# Tuning a minibinder against the endodeoxyribonuclease RusA

The target is the crossover junction endodeoxyribonuclease RusA from Actinomycetes, or possibly one domain of it: MTAILLGCDIPAAIICADVATGVAEPAITITVHGLPAPQGSKRHVGRGIMVESSAKVKPWRTDVKHAALAIVEALPDWTVLDGPLAVAMTFTFDRPKGHYRTGRNAHLLRETAPTRPAGMPDLSKLVRSTEDALTGVVWKDDARVVEYVRLGKWYAETDADDVLSVPGCVIHVWPLDEAVNTR

The starting design is a 68-residue minibinder: QIEEYAEVYEEAYRLYRLLGRKLEGAEEEIQQAFRSLIVAAAKGDPDEEAEFRKLLRVNERLREAYEQ

Computed backbone of the complex, before any changes:
């Protein structure tokens, strides 16, 4: 029972140990290009009015949605995933200009440049905004996500799995075992 | 097709970096051009080719600026 047509037979169930170790191939992989943005915390501006604290979340969710649509619409028998799922998301950010030296050495990092983006936006809020955009396109409901295999924030061009050369996110999705008596 | 669009986008971003990230508005222009293209591609919009040419023009402007 193959949930996704990716040019190979994928078992209807992928055991959790194989997914956690990276042995199993995901049923779908989506590469999103754009500036990742968090699900915003609301801020009170008076008279009970709340505003989105991240002005960029709407463009990011648009980027995610349309990258996902481009992939699934290219698959002739795609149907949204409705069983339990494992997910990985690797977010890539460009380094700010201040991480680099100046002048003829502007291609070199300063010795003090951080190795990882350990500031805002929060990883959990990036995951939330990205899941919102995938709902109804990749999976029926984000409640189907029962396991995160790997979640991370990285600077571009770091030599690590799923890190992009430009801002974005790589998303992998694995269907997991359903109950023996599935109805 | 999506891979080709991504390659042009990535090249535009590399040129932006090579220009020292100094061109005000360039990053946003790259992002908006790519977003419009991907939206058109996802919809099967007849303007998809025109949107791709817009991204190519952004790339060419950045390349010309870099080569100066």
């Amino acid at each position: 029972m193959t949930a996704i047509l990716l040019g190979c037979d994928i078992p209807a169930a992928i055991i959790c140990a194989d997914v956690a170790t990276g042995v199993a191939e995901p049923a779908i992989t989506i590469t999103v290009h754009g500036l990742p943005a968090p699900q915003g915390s609301k801020r009170h501006v008076g008279r009970g009015i709340m505003v989105e604290s991240s002005a960029k979340v709407k463009p990011w969710r648009t980027d995610v949605k349309h990258a996902a649509l481009a992939i699934v619409e290219a698959l002739p028998d795609w149907t949204v995933l409705d069983g339990p799922l494992a997910v990985a998301m690797t977010f890539t950010f460009d380094r700010p200009k201040g991480h680099y030296r100046t002048g003829r050495n502007a291609h070199l990092l300063r010795e003090t440049a951080p190795t990882r983006p350990a500031g805002m936006p929060d990883l959990s809020k990036l995951v939330r905004s990205t899941e919102d955009a995938l709902t109804g396109v990749v999976w029926k409901d984000d409640a189907r996500v029962v396991e995160y295999v790997r979640l991370g924030k990285w600077y571009a061009e770091t030599d690590a799995d799923d890190v992009l050369s430009v801002p974005g996110c790589v998303i992998h999705v694995w269907p997991l075992d359903e109950a023996v008596n599935t109805r | 097709q999506i891979e080709e669009y991504a390659e042009v986008y990535e090249e535009a971003y590399r040129l932006y970096r090579l220009l020292g990230r100094k061109l005000e508005g360039a990053e946003e222009e790259i992002q908006q051009a790519f977003r419009s293209l991907i939206v058109a591609a996802a919809k099967g919009d007849p303007d998809e080719e025109a949107e791709f040419r817009k991204l190519l023009r952004v790339n060419e402007r950045l390349r010309e600026a870099y080569e100066q």

The binder's first helix lies against the target's strand residue His33 and the loops carrying Asp94, Glu157 and Ser165 to Pro167, with its N-terminal end reaching target Ala70. Its second helix covers target Gly34, Leu35 and a helical face that includes Asp63 and His66.

Every structure and every effect on binding described here is predicted by computation, not measured. Each mutant is built on the baseline, the best design up to that point, and compared with it.

## The two binder helices

Glu10Leu replaces a first-helix glutamate that hydrogen-bonds to target His33 and packs against Val166. The modelled interaction gets much weaker, and the mutant has no reliable docked position. Leucine could supply nonpolar surface for the valine, but it cannot hydrogen-bond to the histidine, which is a likely cause.

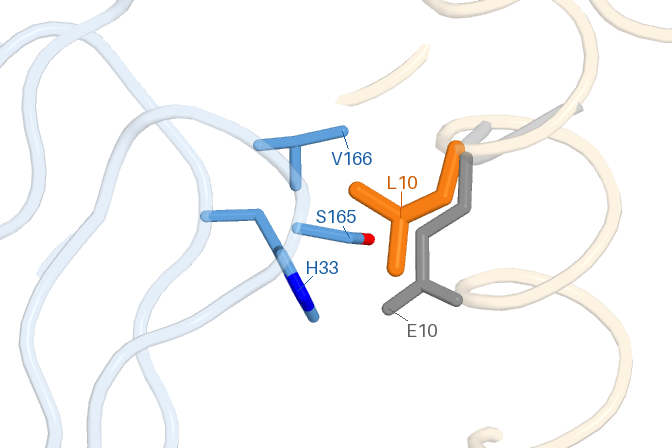
Glu10Leu laid onto the baseline pose near target His33, Ser165 and Val166, with the old side chain gray, the new one orange and target residues blue. These views use one predicted model apiece and draw its polar contacts as dashes; the discussion ignores those that don't recur across predictions.

On the second helix, Val39Ala trims a side chain that rests on target His66. This strengthens the modelled interaction, and the mutant becomes the baseline. Alanine still touches His66, while binder Arg35 shifts its packing from target Thr62 to Asp63. The smaller residue may let the helix settle more comfortably.

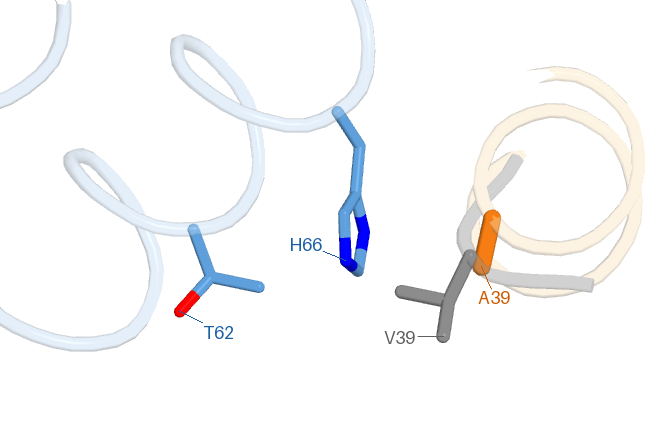
Val39Ala beside target Thr62 and His66.

Arg17Leu and Ala39Met come together. Binder Arg17 forms a salt bridge with target Asp94 and a hydrogen bond to the Ser165 backbone, and Ala39 sits on His66. The pair leaves the modelled interaction far weaker, with no trustworthy pose. Leucine can make neither of arginine's bonds, and methionine may crowd His66, but the two effects cannot be separated.

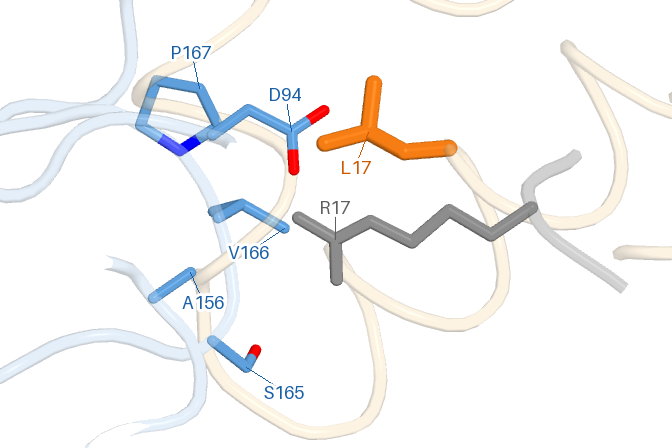
Arg17Leu overlaid on the baseline pose near target Asp94, Ser165 and Val166.

Arg35Glu reverses the charge of a second-helix residue that packs and forms a salt bridge with target Asp63. The result is a much weaker modelled interaction and no dependable placement. Losing the ion pair probably hurts, and setting one carboxylate beside another would add repulsion.

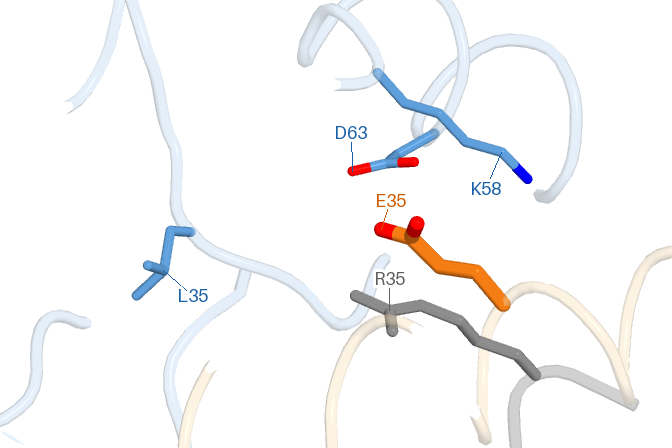
Arg35Glu with target Leu35, Lys58 and Asp63.

## Target His33 and the first helix

Glu10Asn puts a shorter, neutral amide where the binder's glutamate meets target His33 and Val166. The modelled interaction weakens sharply, and docking becomes uncertain. Asparagine can hydrogen-bond, so polarity alone seems insufficient. The position may need glutamate's reach, its charge or both.

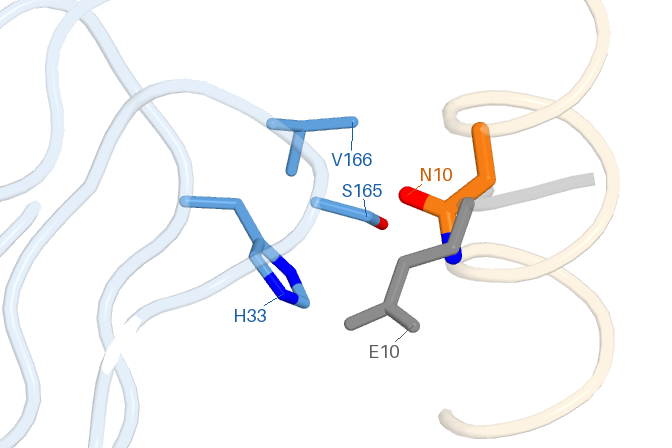
Glu10Asn near target His33, Ser165 and Val166.

One helical turn away, Ala6Ser adds a hydroxyl to a binder residue that only grazes target His33. The modelled interaction becomes much stronger, and Ser6 is carried forward. The serine hydrogen-bonds to His33 and packs against it. Binder Glu10 now packs on that histidine too, Arg14 gains a hydrogen bond to target Ser165, and Glu27 is no longer close to the like charge of target Asp94. A second polar hold on His33 plausibly steadies the whole helix.

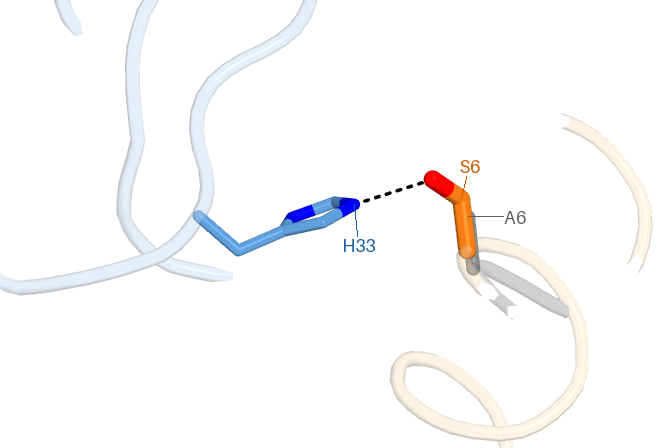
Ala6Ser next to target His33.

Ile2Val shortens the binder residue packed on target Ala70 and Ile71, while Gly44Ala adds a methyl group to a binder loop residue that brushes target Glu73. Together they make the modelled interaction far weaker, with no credible pose. Valine may fall short of the hydrophobic patch, or the loop may need glycine's backbone freedom. This mutant cannot tell those explanations apart.

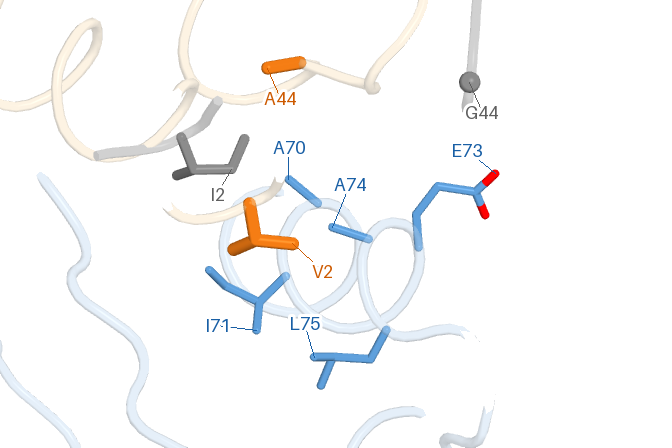
Ile2Val and Gly44Ala laid onto the baseline pose near target Ala70, Ile71 and Glu73.

Glu10Asp keeps the charge but removes one methylene from the side chain that bonds to target His33 and packs on His33 and Val166. A much weaker modelled interaction follows. Asp10 hydrogen-bonds to target Ser165 instead, binder Arg14 loses its own bond to that serine, and Ser6 stops packing on His33. Binder Glu27 also returns to the vicinity of target Asp94. Taken with the leucine and asparagine mutants, this suggests that position 10 needs both a hydrogen-bonding tip and the length to deliver it to His33.

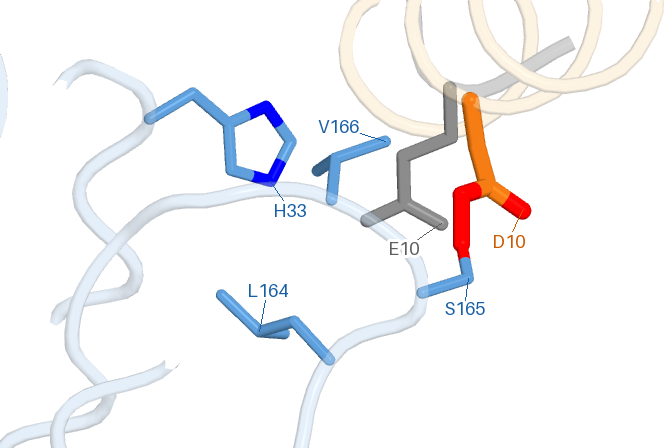
Glu10Asp among target His33, Ser165 and Val166.

Ile2Lys, with the loop glycine intact, places a charged side chain where the binder's isoleucine covers target Ala70 and Ile71. The modelled interaction is greatly weakened, and no convincing arrangement emerges. Those nonpolar neighbours offer nothing to an ammonium group, and lysine probably cannot reproduce isoleucine's branched fit.

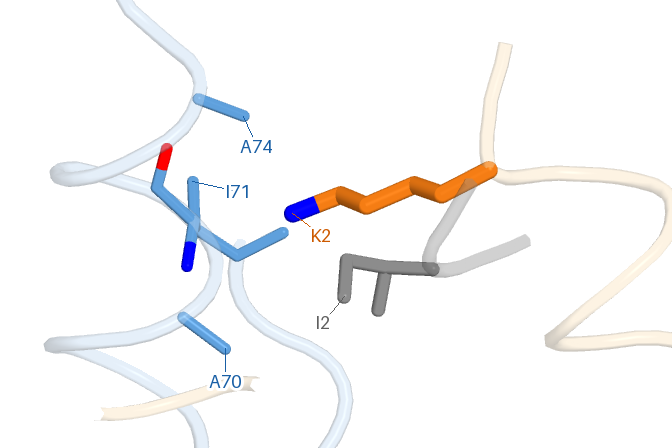
Ile2Lys overlaid on the baseline pose beside target Ala70, Ile71 and Ala74.

## The Asp94 and Ser165 loops

Arg14Met swaps out the first-helix arginine that hydrogen-bonds to target Ser165. Here the modelled interaction comes out much weaker. Methionine makes only a glancing contact with target Val166, binder Glu10 loses its packing on that valine, and Ser6 loses its packing on His33. The arginine's bond appears to help hold its neighbours in place, a job for which methionine has no donor.

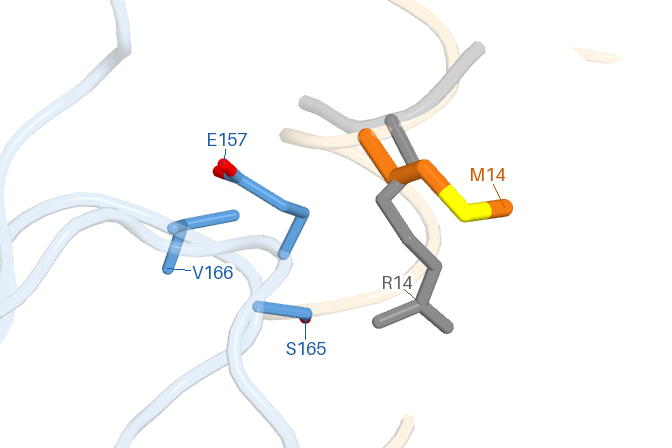
Arg14Met near target Glu157, Ser165 and Val166.

Tyr13Phe removes just the hydroxyl from a binder ring that hydrogen-bonds to target Asp94 and packs against Asp94, Val166 and Pro167. That is enough to weaken the modelled interaction greatly. Phenylalanine keeps only the Val166 contact. Binder Ser6 loses both its bond and its packing with His33, Arg14 lets go of Ser165, and Glu27 again sits near Asp94. The hydroxyl seems to fix the ring, and through it the helix, in position.

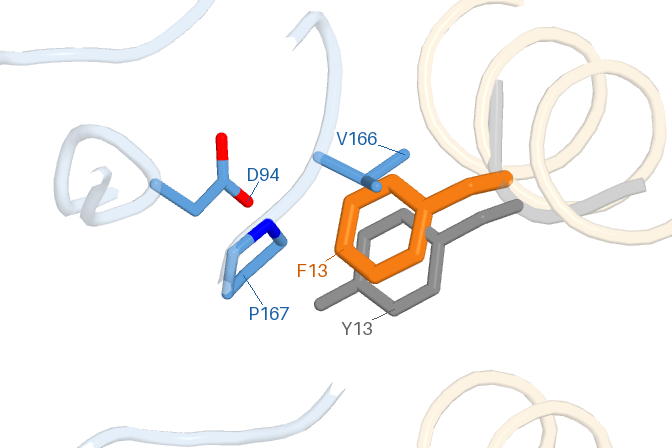
Tyr13Phe with target Asp94, Val166 and Pro167.

## The Asp63–His66 face and its neighbours

Arg35Trp brings a large aromatic ring to the binder position that packs and pairs with target Asp63. The modelled interaction turns far weaker, without a reliable pose. Tryptophan and the earlier glutamate both lack a positive charge, so the missing salt bridge is the simplest shared explanation, although bulk may also matter here.

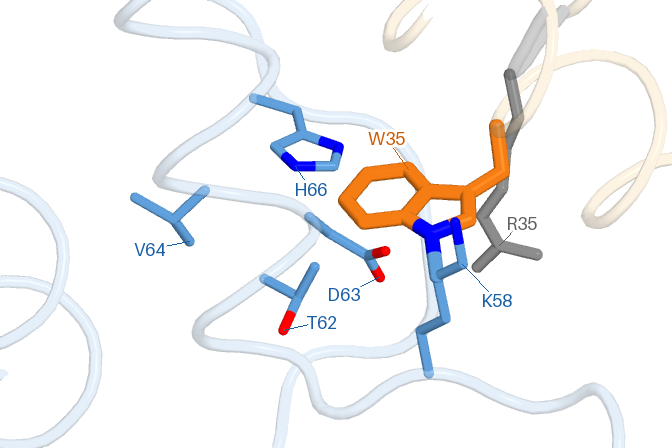
Arg35Trp near target Thr62, Asp63 and His66.

Tyr13Val is combined with Ile38Phe. The binder's tyrosine bonds to target Asp94 and covers Val166 and Pro167, while its isoleucine packs on target His66. With both mutations, the modelled interaction is much weaker and the complex is poorly defined. Valine lacks the hydroxyl that Tyr13Phe also removes, and the ring as well. That could account for the result, leaving the effect of Phe38 unknown.

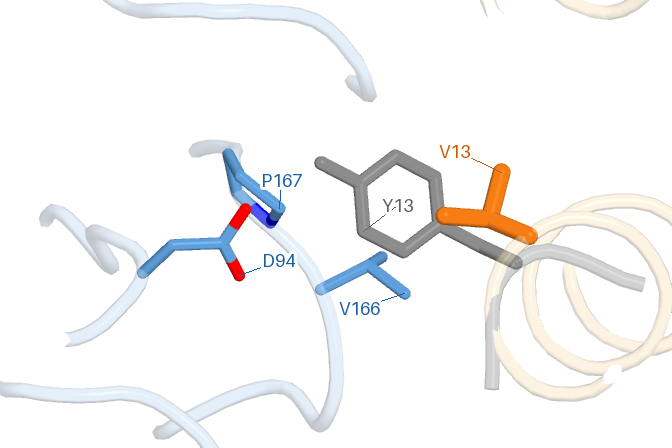
Tyr13Val beside target Asp94, Val166 and Pro167.

Gln31Leu changes a second-helix residue that has no consistent target contact in the current baseline. The modelled interaction gets stronger, so Leu31 joins the baseline. Leucine only skims target Gly34, and the contacts do not really explain the gain. Its tendency to favor helices may contribute.

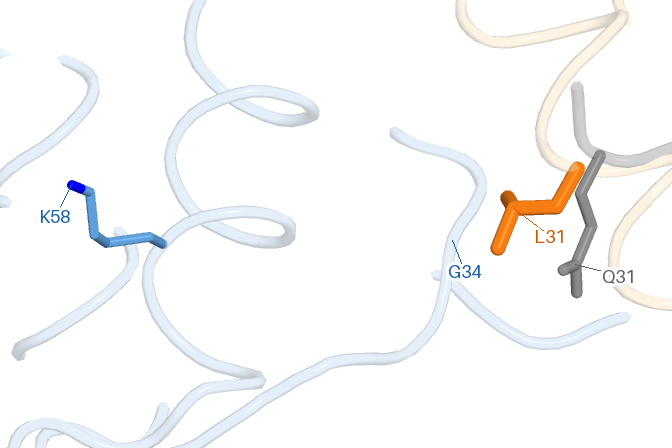
Gln31Leu near target Gly34 and Lys58.

Ala39Asp and Ala42Asp introduce two carboxylates on the second helix, where both alanines touch target His66 and Ala42 also touches Leu69. The modelled interaction weakens by a wide margin, and the binder finds no settled position. Burying charge against this face is probably costly, and target Glu73 could add repulsion. Either aspartate, or both, may be responsible.

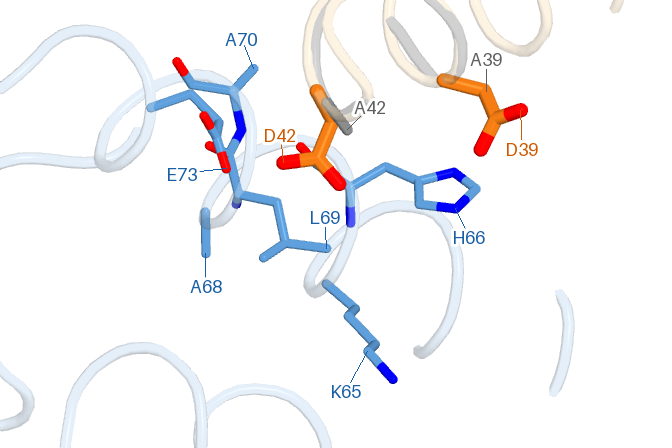
Ala39Asp and Ala42Asp laid onto the baseline pose near target His66, Leu69 and Glu73.

Glu27Arg reverses the charge of a binder residue with no steady target contact, and the accompanying Ile38Met replaces the isoleucine packed on target His66. The pair yields a stronger modelled interaction, and both mutations are kept. Arg27 lightly touches target Leu35, and Met38 grazes His66, Ala67 and Ala70. Binder Leu31 now packs on target Leu35 and Arg21 on target Lys97, while Ala39 loses its His66 contact. Removing a negative charge that can approach Asp94 may help, as may methionine's flexibility, but neither mutation is tested alone.

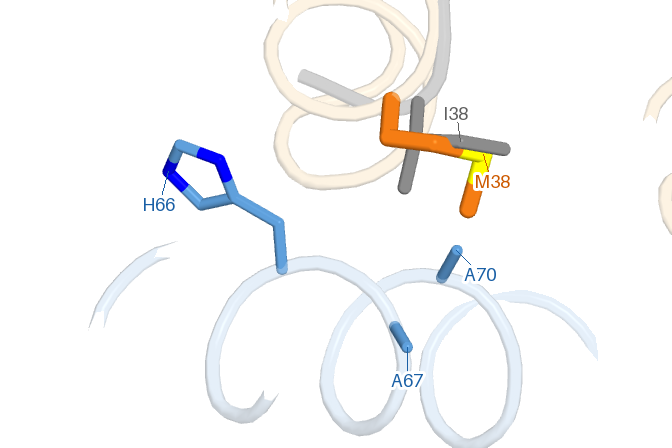
Ile38Met beside target His66, Ala67 and Ala70.

## What RusA asks of a binder

The best design carries Ala6Ser, Glu27Arg, Gln31Leu, Ile38Met and Val39Ala. Its modelled interaction is much stronger than the starting design's, and its interface is predicted with confidence.

Its sequence is: QIEEYSEVYEEAYRLYRLLGRKLEGAREEILQAFRSLMAAAAKGDPDEEAEFRKLLRVNERLREAYEQ

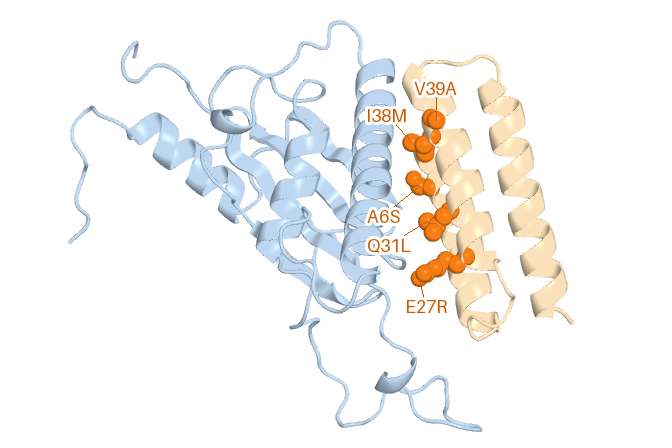
The whole final complex, with the target pale blue, the binder pale orange and side chains that differ from the start as orange spheres.

On the binder's first helix, the predictions favor precisely placed polar groups. Ser6 and a full-length Glu10 hydrogen-bond to target His33, with binder Tyr9 and the second helix's Phe34 packed around it. Tyr13 needs its hydroxyl for target Asp94, and Arg14 supplies a donor for Ser165. Arg17 pairs with target Asp94 and Glu157, though its contribution is never isolated. Binder position 2 suits isoleucine against target Ala70 and Ile71.

On the second helix, they favor arginine at 35 opposite target Asp63, alanines at 39 and 42 beside His66, and leucine at 31 near target Leu35. Arg27 and Met38 are supported only as a pair.

The predictions argue against shortening Glu10, stripping the polar ends from binder residues 10, 13 or 14, and giving up the positive charge at 35. They also disfavor lysine at 2 and paired aspartates against the target's His66 and Leu69.